# Mutating a minibinder against Cas5

The target was the archaeal type I-B CRISPR-associated protein Cas5.

Target sequence: MPKEILSFRLWGDYALYTKPWCNREQQSYLIPPKTSLFGLIGSILGCGKEEYLEKLDFDEIKTGINLKNFEGKELHGYNFMHGKNLDKKTKNLSNPYRNPSRKGALSPTRLEFIRNPEYRIYLYLKDKKIKRQLSDFLRKNKCVFPPYLGQVNLFANFGDFYKTELDEKNVNYSETAAPAEIIDGSEIEGKIYNERLPVKMEEDRSSPKFKSIAISKDNPLKIKDDSKYLIGETTQGSQIVLF

Starting binder: MSEEDFSPEEMKVQQLIIEFYVSAFQFDRALKNGNNNGFLERIRPALIELRKASMKLLKTVKNEELKEDIKDLLKEVPKLIKRIAKVMKELEKQ

All structures and binding effects described here, however plausible, were computed rather than measured.

## Round 1: F25N

The F25N variant's predicted engagement with the target faded sharply. In the binder's first helix, F25 had nestled among target Y14, H76 and F113; with asparagine, the binder could not be placed reliably. A small polar amide was probably a poor match for this aromatic patch. The starting design remained the template, the best so far and the basis for further mutation.

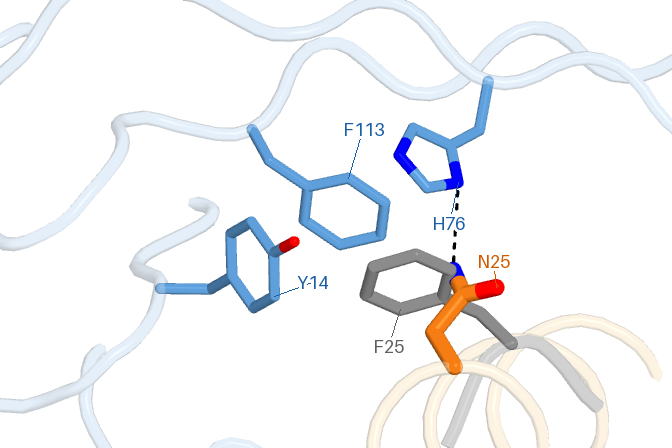
F25N beside target Y14, H76 and F113, with the old side chain gray, the new one orange and target residues blue. In every panel, a dashed line is a polar contact in that particular model; the text counts only contacts that most of the models share.

## Round 2: F6M, I18L and A46L

Our model estimated that F6M, I18L and A46L together diminished binding. Binder position 18 kept target Q26 and Q151 but traded L111 for P108. Position 6 still met target N23, and position 46 remained marginal. The binder shifted, and its R29 lost a salt bridge to target D13. No single mutation could be blamed, and none was kept.

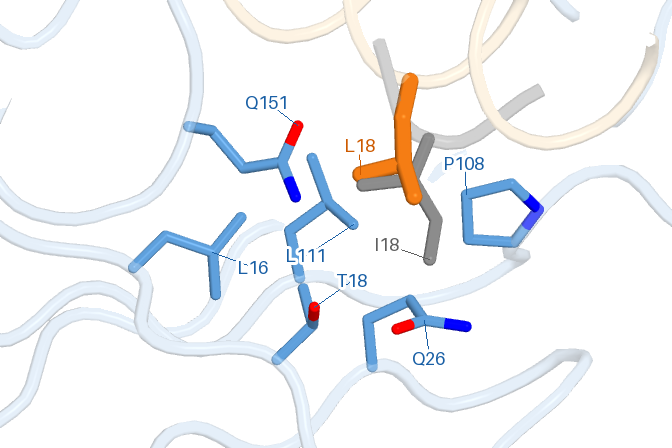
I18L among target Q26, P108, L111 and Q151.

## Round 3: R29M

For R29M, the computed verdict was an impaired binder. R29 had rested against target D13 and Y14, pairing its positive charge with the aspartate. Neutral methionine only grazed that tyrosine, suggesting that a long side chain without a polar tip was insufficient here. The template kept arginine.

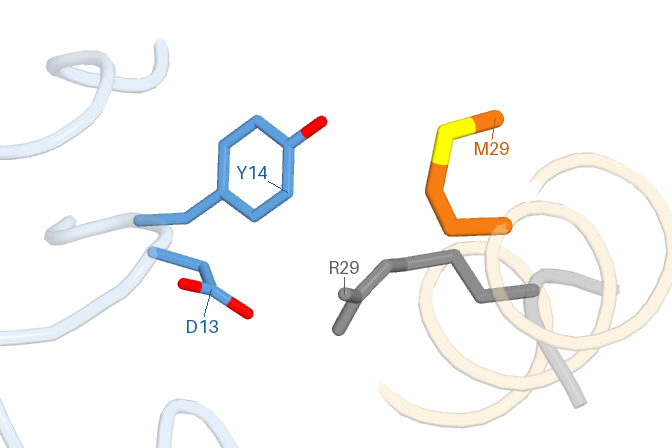
R29M next to target D13 and Y14.

## Round 4: V22Q, Q26W and R42W

With V22Q, Q26W and R42W, the binder's modelled hold loosened greatly. V22 had sat among target F113, Q151, N153 and L154. Binder Q26 had hydrogen-bonded to the backbone of target N153, and binder R42 had leaned on target F155. No dependable arrangement emerged for the variant, which was discarded. Burying an amide or crowding in tryptophans could each have contributed.

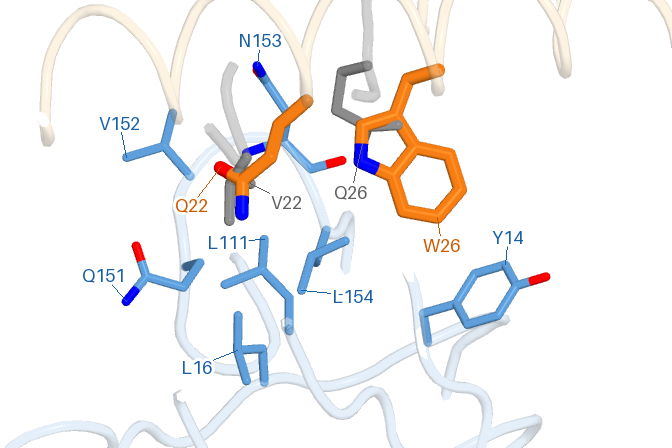
V22Q and Q26W with target Y14, Q151, N153 and L154.

## Round 5: D72E

The predicted outcome of D72E was essentially no change in engagement. In the binder's third helix, the longer acid touched target F80 instead of L106, apparently an even exchange. The template stayed as it was.

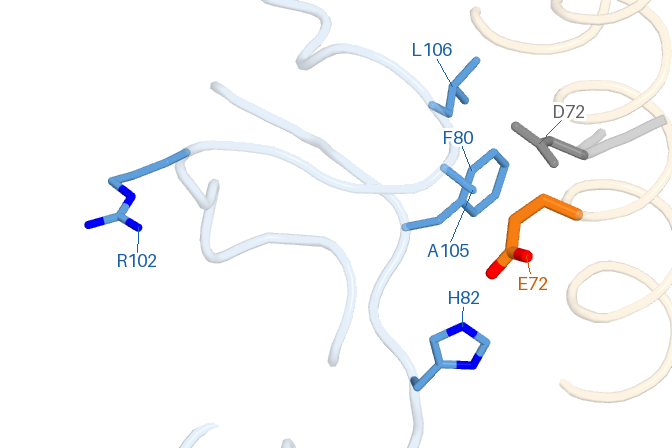
D72E near target F80, R102 and L106.

## Round 6: Y21F

The Y21F variant's engagement was predicted to intensify. Phenylalanine preserved tyrosine's contacts with target Y78, N79, F80 and T109. Elsewhere, binder M1 reached target W21, while binder D72 left target L106. The ring apparently did the useful work, and removing its hydroxyl may have lowered the cost of shedding water. This variant became the template.

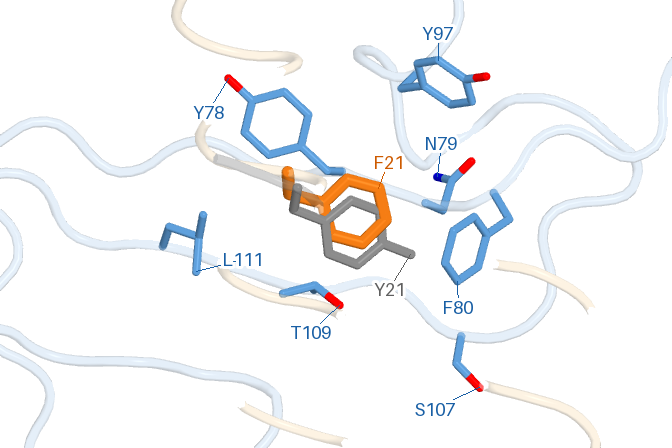
Y21F against target Y78, N79, F80 and T109.

## Round 7: F6W

By our model's estimate, F6W weakened binding. Both rings in this binder loop lay against target N23, and binder D72 regained target L106, so the contacts did not explain the loss. Phenylalanine stayed.

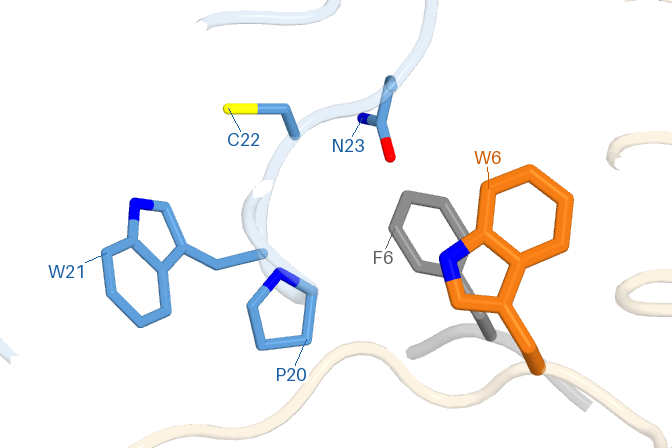
F6W alongside target P20, W21, C22 and N23.

## Round 8: K32R

K32R received a computed verdict of a roughly equivalent binder. Lysine had made no lasting target contact, whereas arginine approached target R98. Bringing like charges together offered no evident benefit, and the mutation was not adopted.

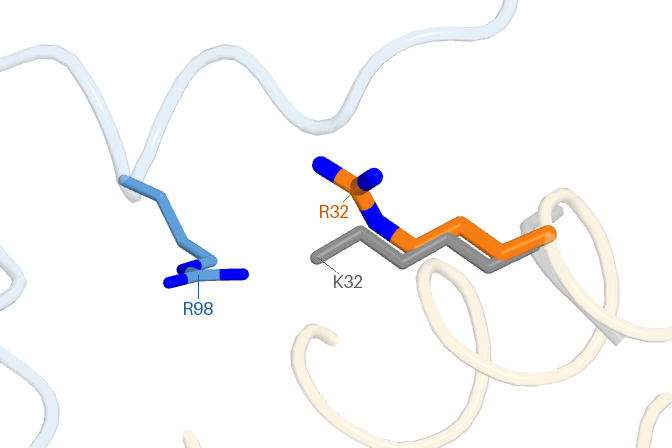
K32R and target R98.

## Round 9: A24I, I43M and K79I

With A24I, I43M and K79I, the binder's predicted hold tightened. A24 had touched target Y97; the larger isoleucine met target Y78. In the second helix, M43 preserved contacts with target N153 and F155, while position 79 went from brushing target Y97 to having no consistent partner. Binder I17 also gained target F80.

Extra hydrophobic bulk beside the target's rings may have helped, but no mutation was tested alone. All three entered the template.

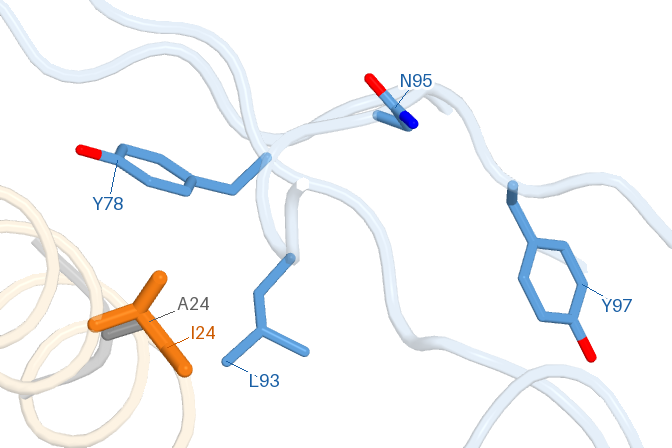
A24I near target Y78, L93, N95 and Y97.

## Round 10: F6M

The modelled outcome of F6M was about the same engagement. F6 had lain against target C22 and N23, whereas methionine only skimmed these and P20. Close packing at this loop therefore seemed dispensable. The template was unchanged.

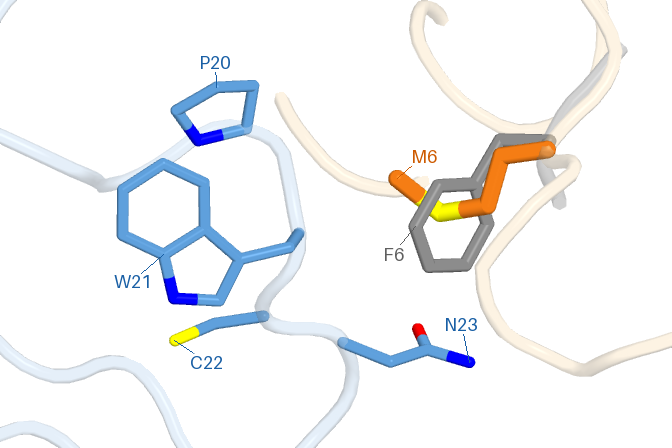
F6M beside target P20, C22 and N23.

## Round 11: Q15L, D72H and E76I

Predicted engagement faded for the variant combining Q15L, D72H and E76I. Binder position 15 exchanged a hydrogen bond to target Q151 for contact with T18. Position 72 lost its salt bridge to target R102 but bonded to the backbone of M81. Position 76 gave up its own bond to that backbone, keeping target F80 and adding L86. The new contacts apparently did not repay the lost polar ones, and the set was dropped.

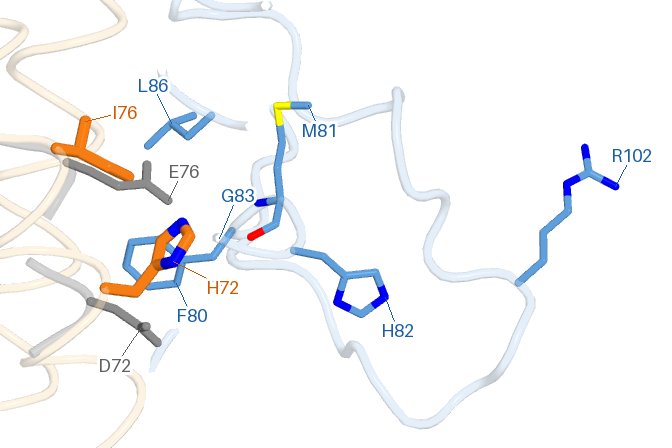
E76I and D72H with target F80, M81, L86 and R102.

## Round 12: R83P

Our model estimated that R83P reduced binding. Arginine had touched target L93; proline met P96 instead, and the binder shifted, separating its M43 from target F155. Proline lacks the backbone hydrogen that helices use for bonding, so it may have distorted the third helix. The template retained R83.

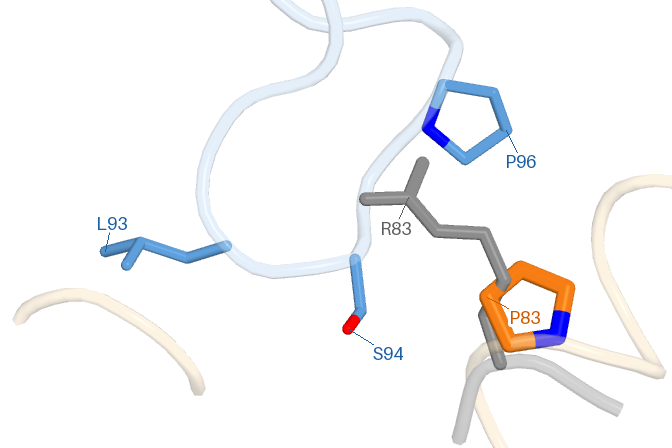
R83P near target L93, S94 and P96.

## Round 13: A46F

The predicted verdict on A46F was a comparable binder. Alanine had scarcely reached target Y148, V152 and N153. Phenylalanine settled against target V152, but binder E19 lost that partner, and binder V22 and M43 lost target N153. The added bulk seemed merely to redistribute packing and was not kept.

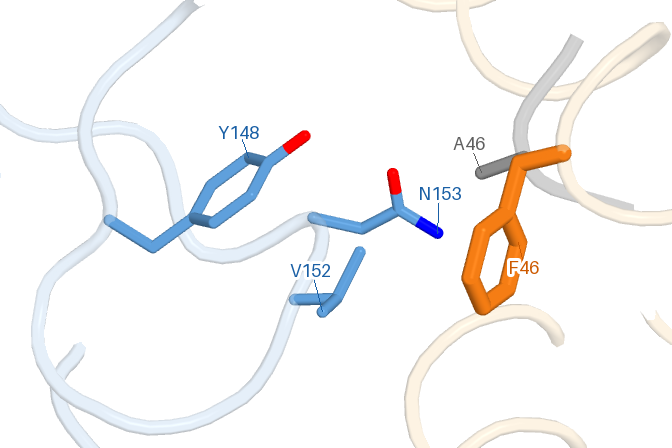
A46F facing target Y148, V152 and N153.

## Round 14: F21T, D28Y and E76F

With F21T, D28Y and E76F, the computed hold slackened severely. Binder T21 kept target Y78 and F80 but exchanged N79 and T109 for L111. Position 28, previously without a regular partner, hydrogen-bonded to the backbone of target L93 and S94. Position 76 abandoned target F80 and M81 for L86 and L93.

Binder D72 and L73 also lost target F80. Uncovering that ring plausibly outweighed the new bonds, and the template stood.

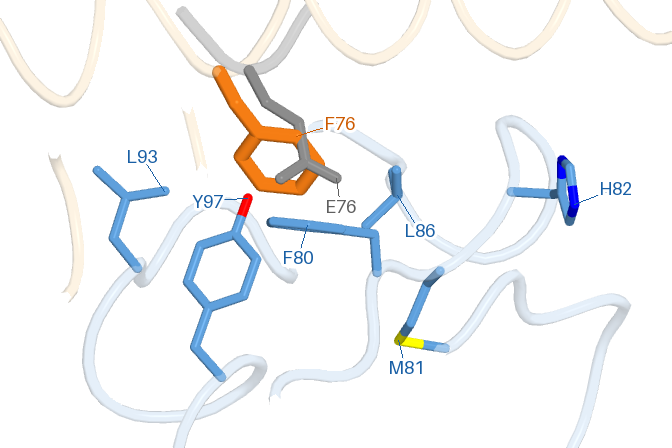
E76F among target F80, M81, L86 and L93.

## Round 15: F6Y, L73K and E76Q

The expected outcome of F6Y, L73K and E76Q was a large loss of engagement. The binder moved, and its position 6 left target C22 and N23 for L106. Position 73 lost target F80 and hardly reached S94, while position 76 switched from target F80 and M81 to L93 and S94. Binder I17 and F20 also parted from target F80, again suggesting that this ring needed covering. None of the mutations was retained.

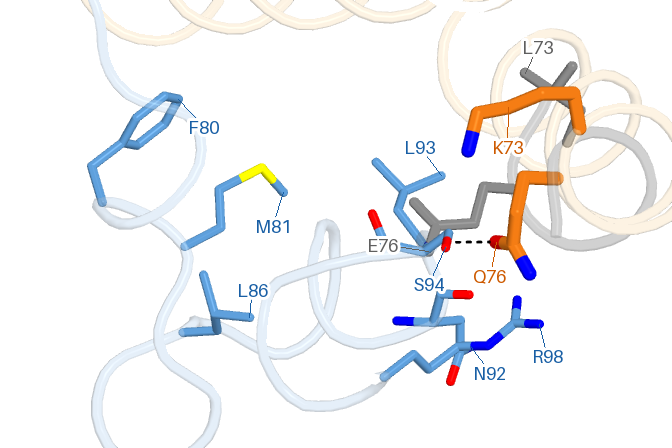
E76Q and L73K with target F80, M81, L93 and S94.

## Round 16: F39K

The F39K variant's modelled engagement intensified. F39 had rested on target F155; lysine instead formed a salt bridge with target D13. Binder R29 released that aspartate, paired with target E74 and hydrogen-bonded to target Y14 and H76. The gain probably came from this wider polar network, in which each acid had its own positive partner. F39K joined the template.

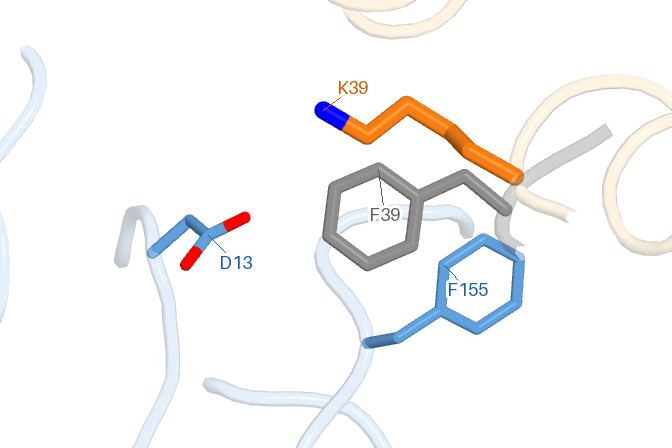
F39K with target D13 and F155.

## Round 17: I17M, F25S and D72T

Our model estimated that I17M, F25S and D72T greatly diminished binding. Binder positions 17 and 72 both kept target F80, although the former lost L106. F25 had filled the space among target Y14, H76, Y78 and F113; serine still touched F113 and hydrogen-bonded to H76 and Y78.

The binder shifted, however, and its R29 lost the newly gained polar network. Given round 1, the missing ring was the leading suspect, though it was not isolated here. The set was rejected.

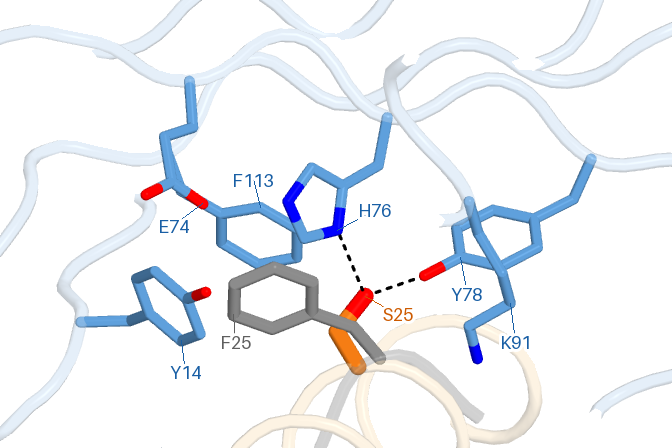
F25S amid target Y14, H76, Y78 and F113.

## Round 18: E90L

For E90L, the computed verdict was an essentially equivalent binder. Neither side chain made sustained contact with the target, which probably explained the indifference. The template kept glutamate.

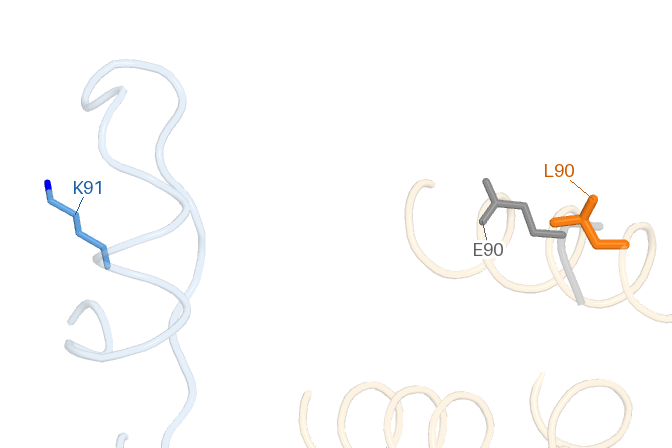
E90L and target K91.

## What the predictions favored

The best design was the round 16 template, carrying Y21F, A24I, F39K, I43M and K79I. It was predicted to bind far better than the starting design, with a confidently modelled interface.

Final binder: MSEEDFSPEEMKVQQLIIEFFVSIFQFDRALKNGNNNGKLERMRPALIELRKASMKLLKTVKNEELKEDIKDLLKEVPILIKRIAKVMKELEKQ

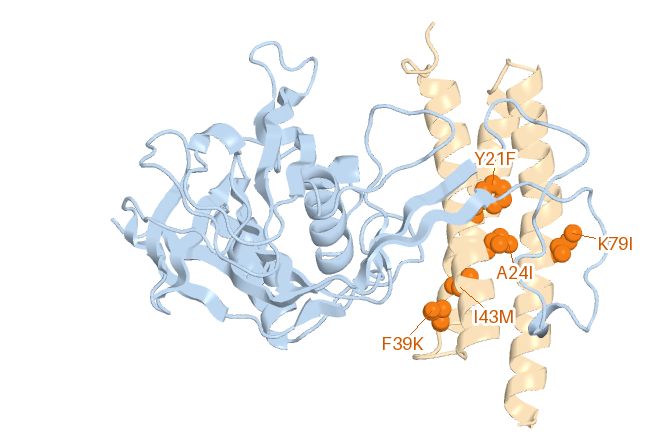
The final complex, with the target pale blue, the binder pale orange and side chains differing from the start as orange spheres.

The predictions favored an interface carried by a largely hydrophobic face on the binder's first helix. Phenylalanine suited position 21, against target Y78 and F80, and position 25, among target Y14, H76, Y78 and F113. The binder's aliphatic I18, V22 and I24 filled in around them, while its R42 and M43 covered target F155. Binder I17, F20, D72, L73 and E76 helped surround target F80.

Around this core, the predictions favored polar groups with matching partners: K39 for target D13, R29 for target E74, Y14 and H76, and glutamines at 15 and 26 for target Q151 and the N153 backbone. In the final model, binder E76 hydrogen-bonded to target Y97 and the G83 backbone.

They disfavored small polar residues at binder position 25, methionine at 29, tryptophan at 6 and proline at 83. Combinations that uncovered target F80, or put glutamine at binder position 22 alongside tryptophans at 26 and 42, also fared very poorly. New contacts alone were no guarantee of better predicted binding: the favored designs kept the aromatic core covered and paired the charges at its edge.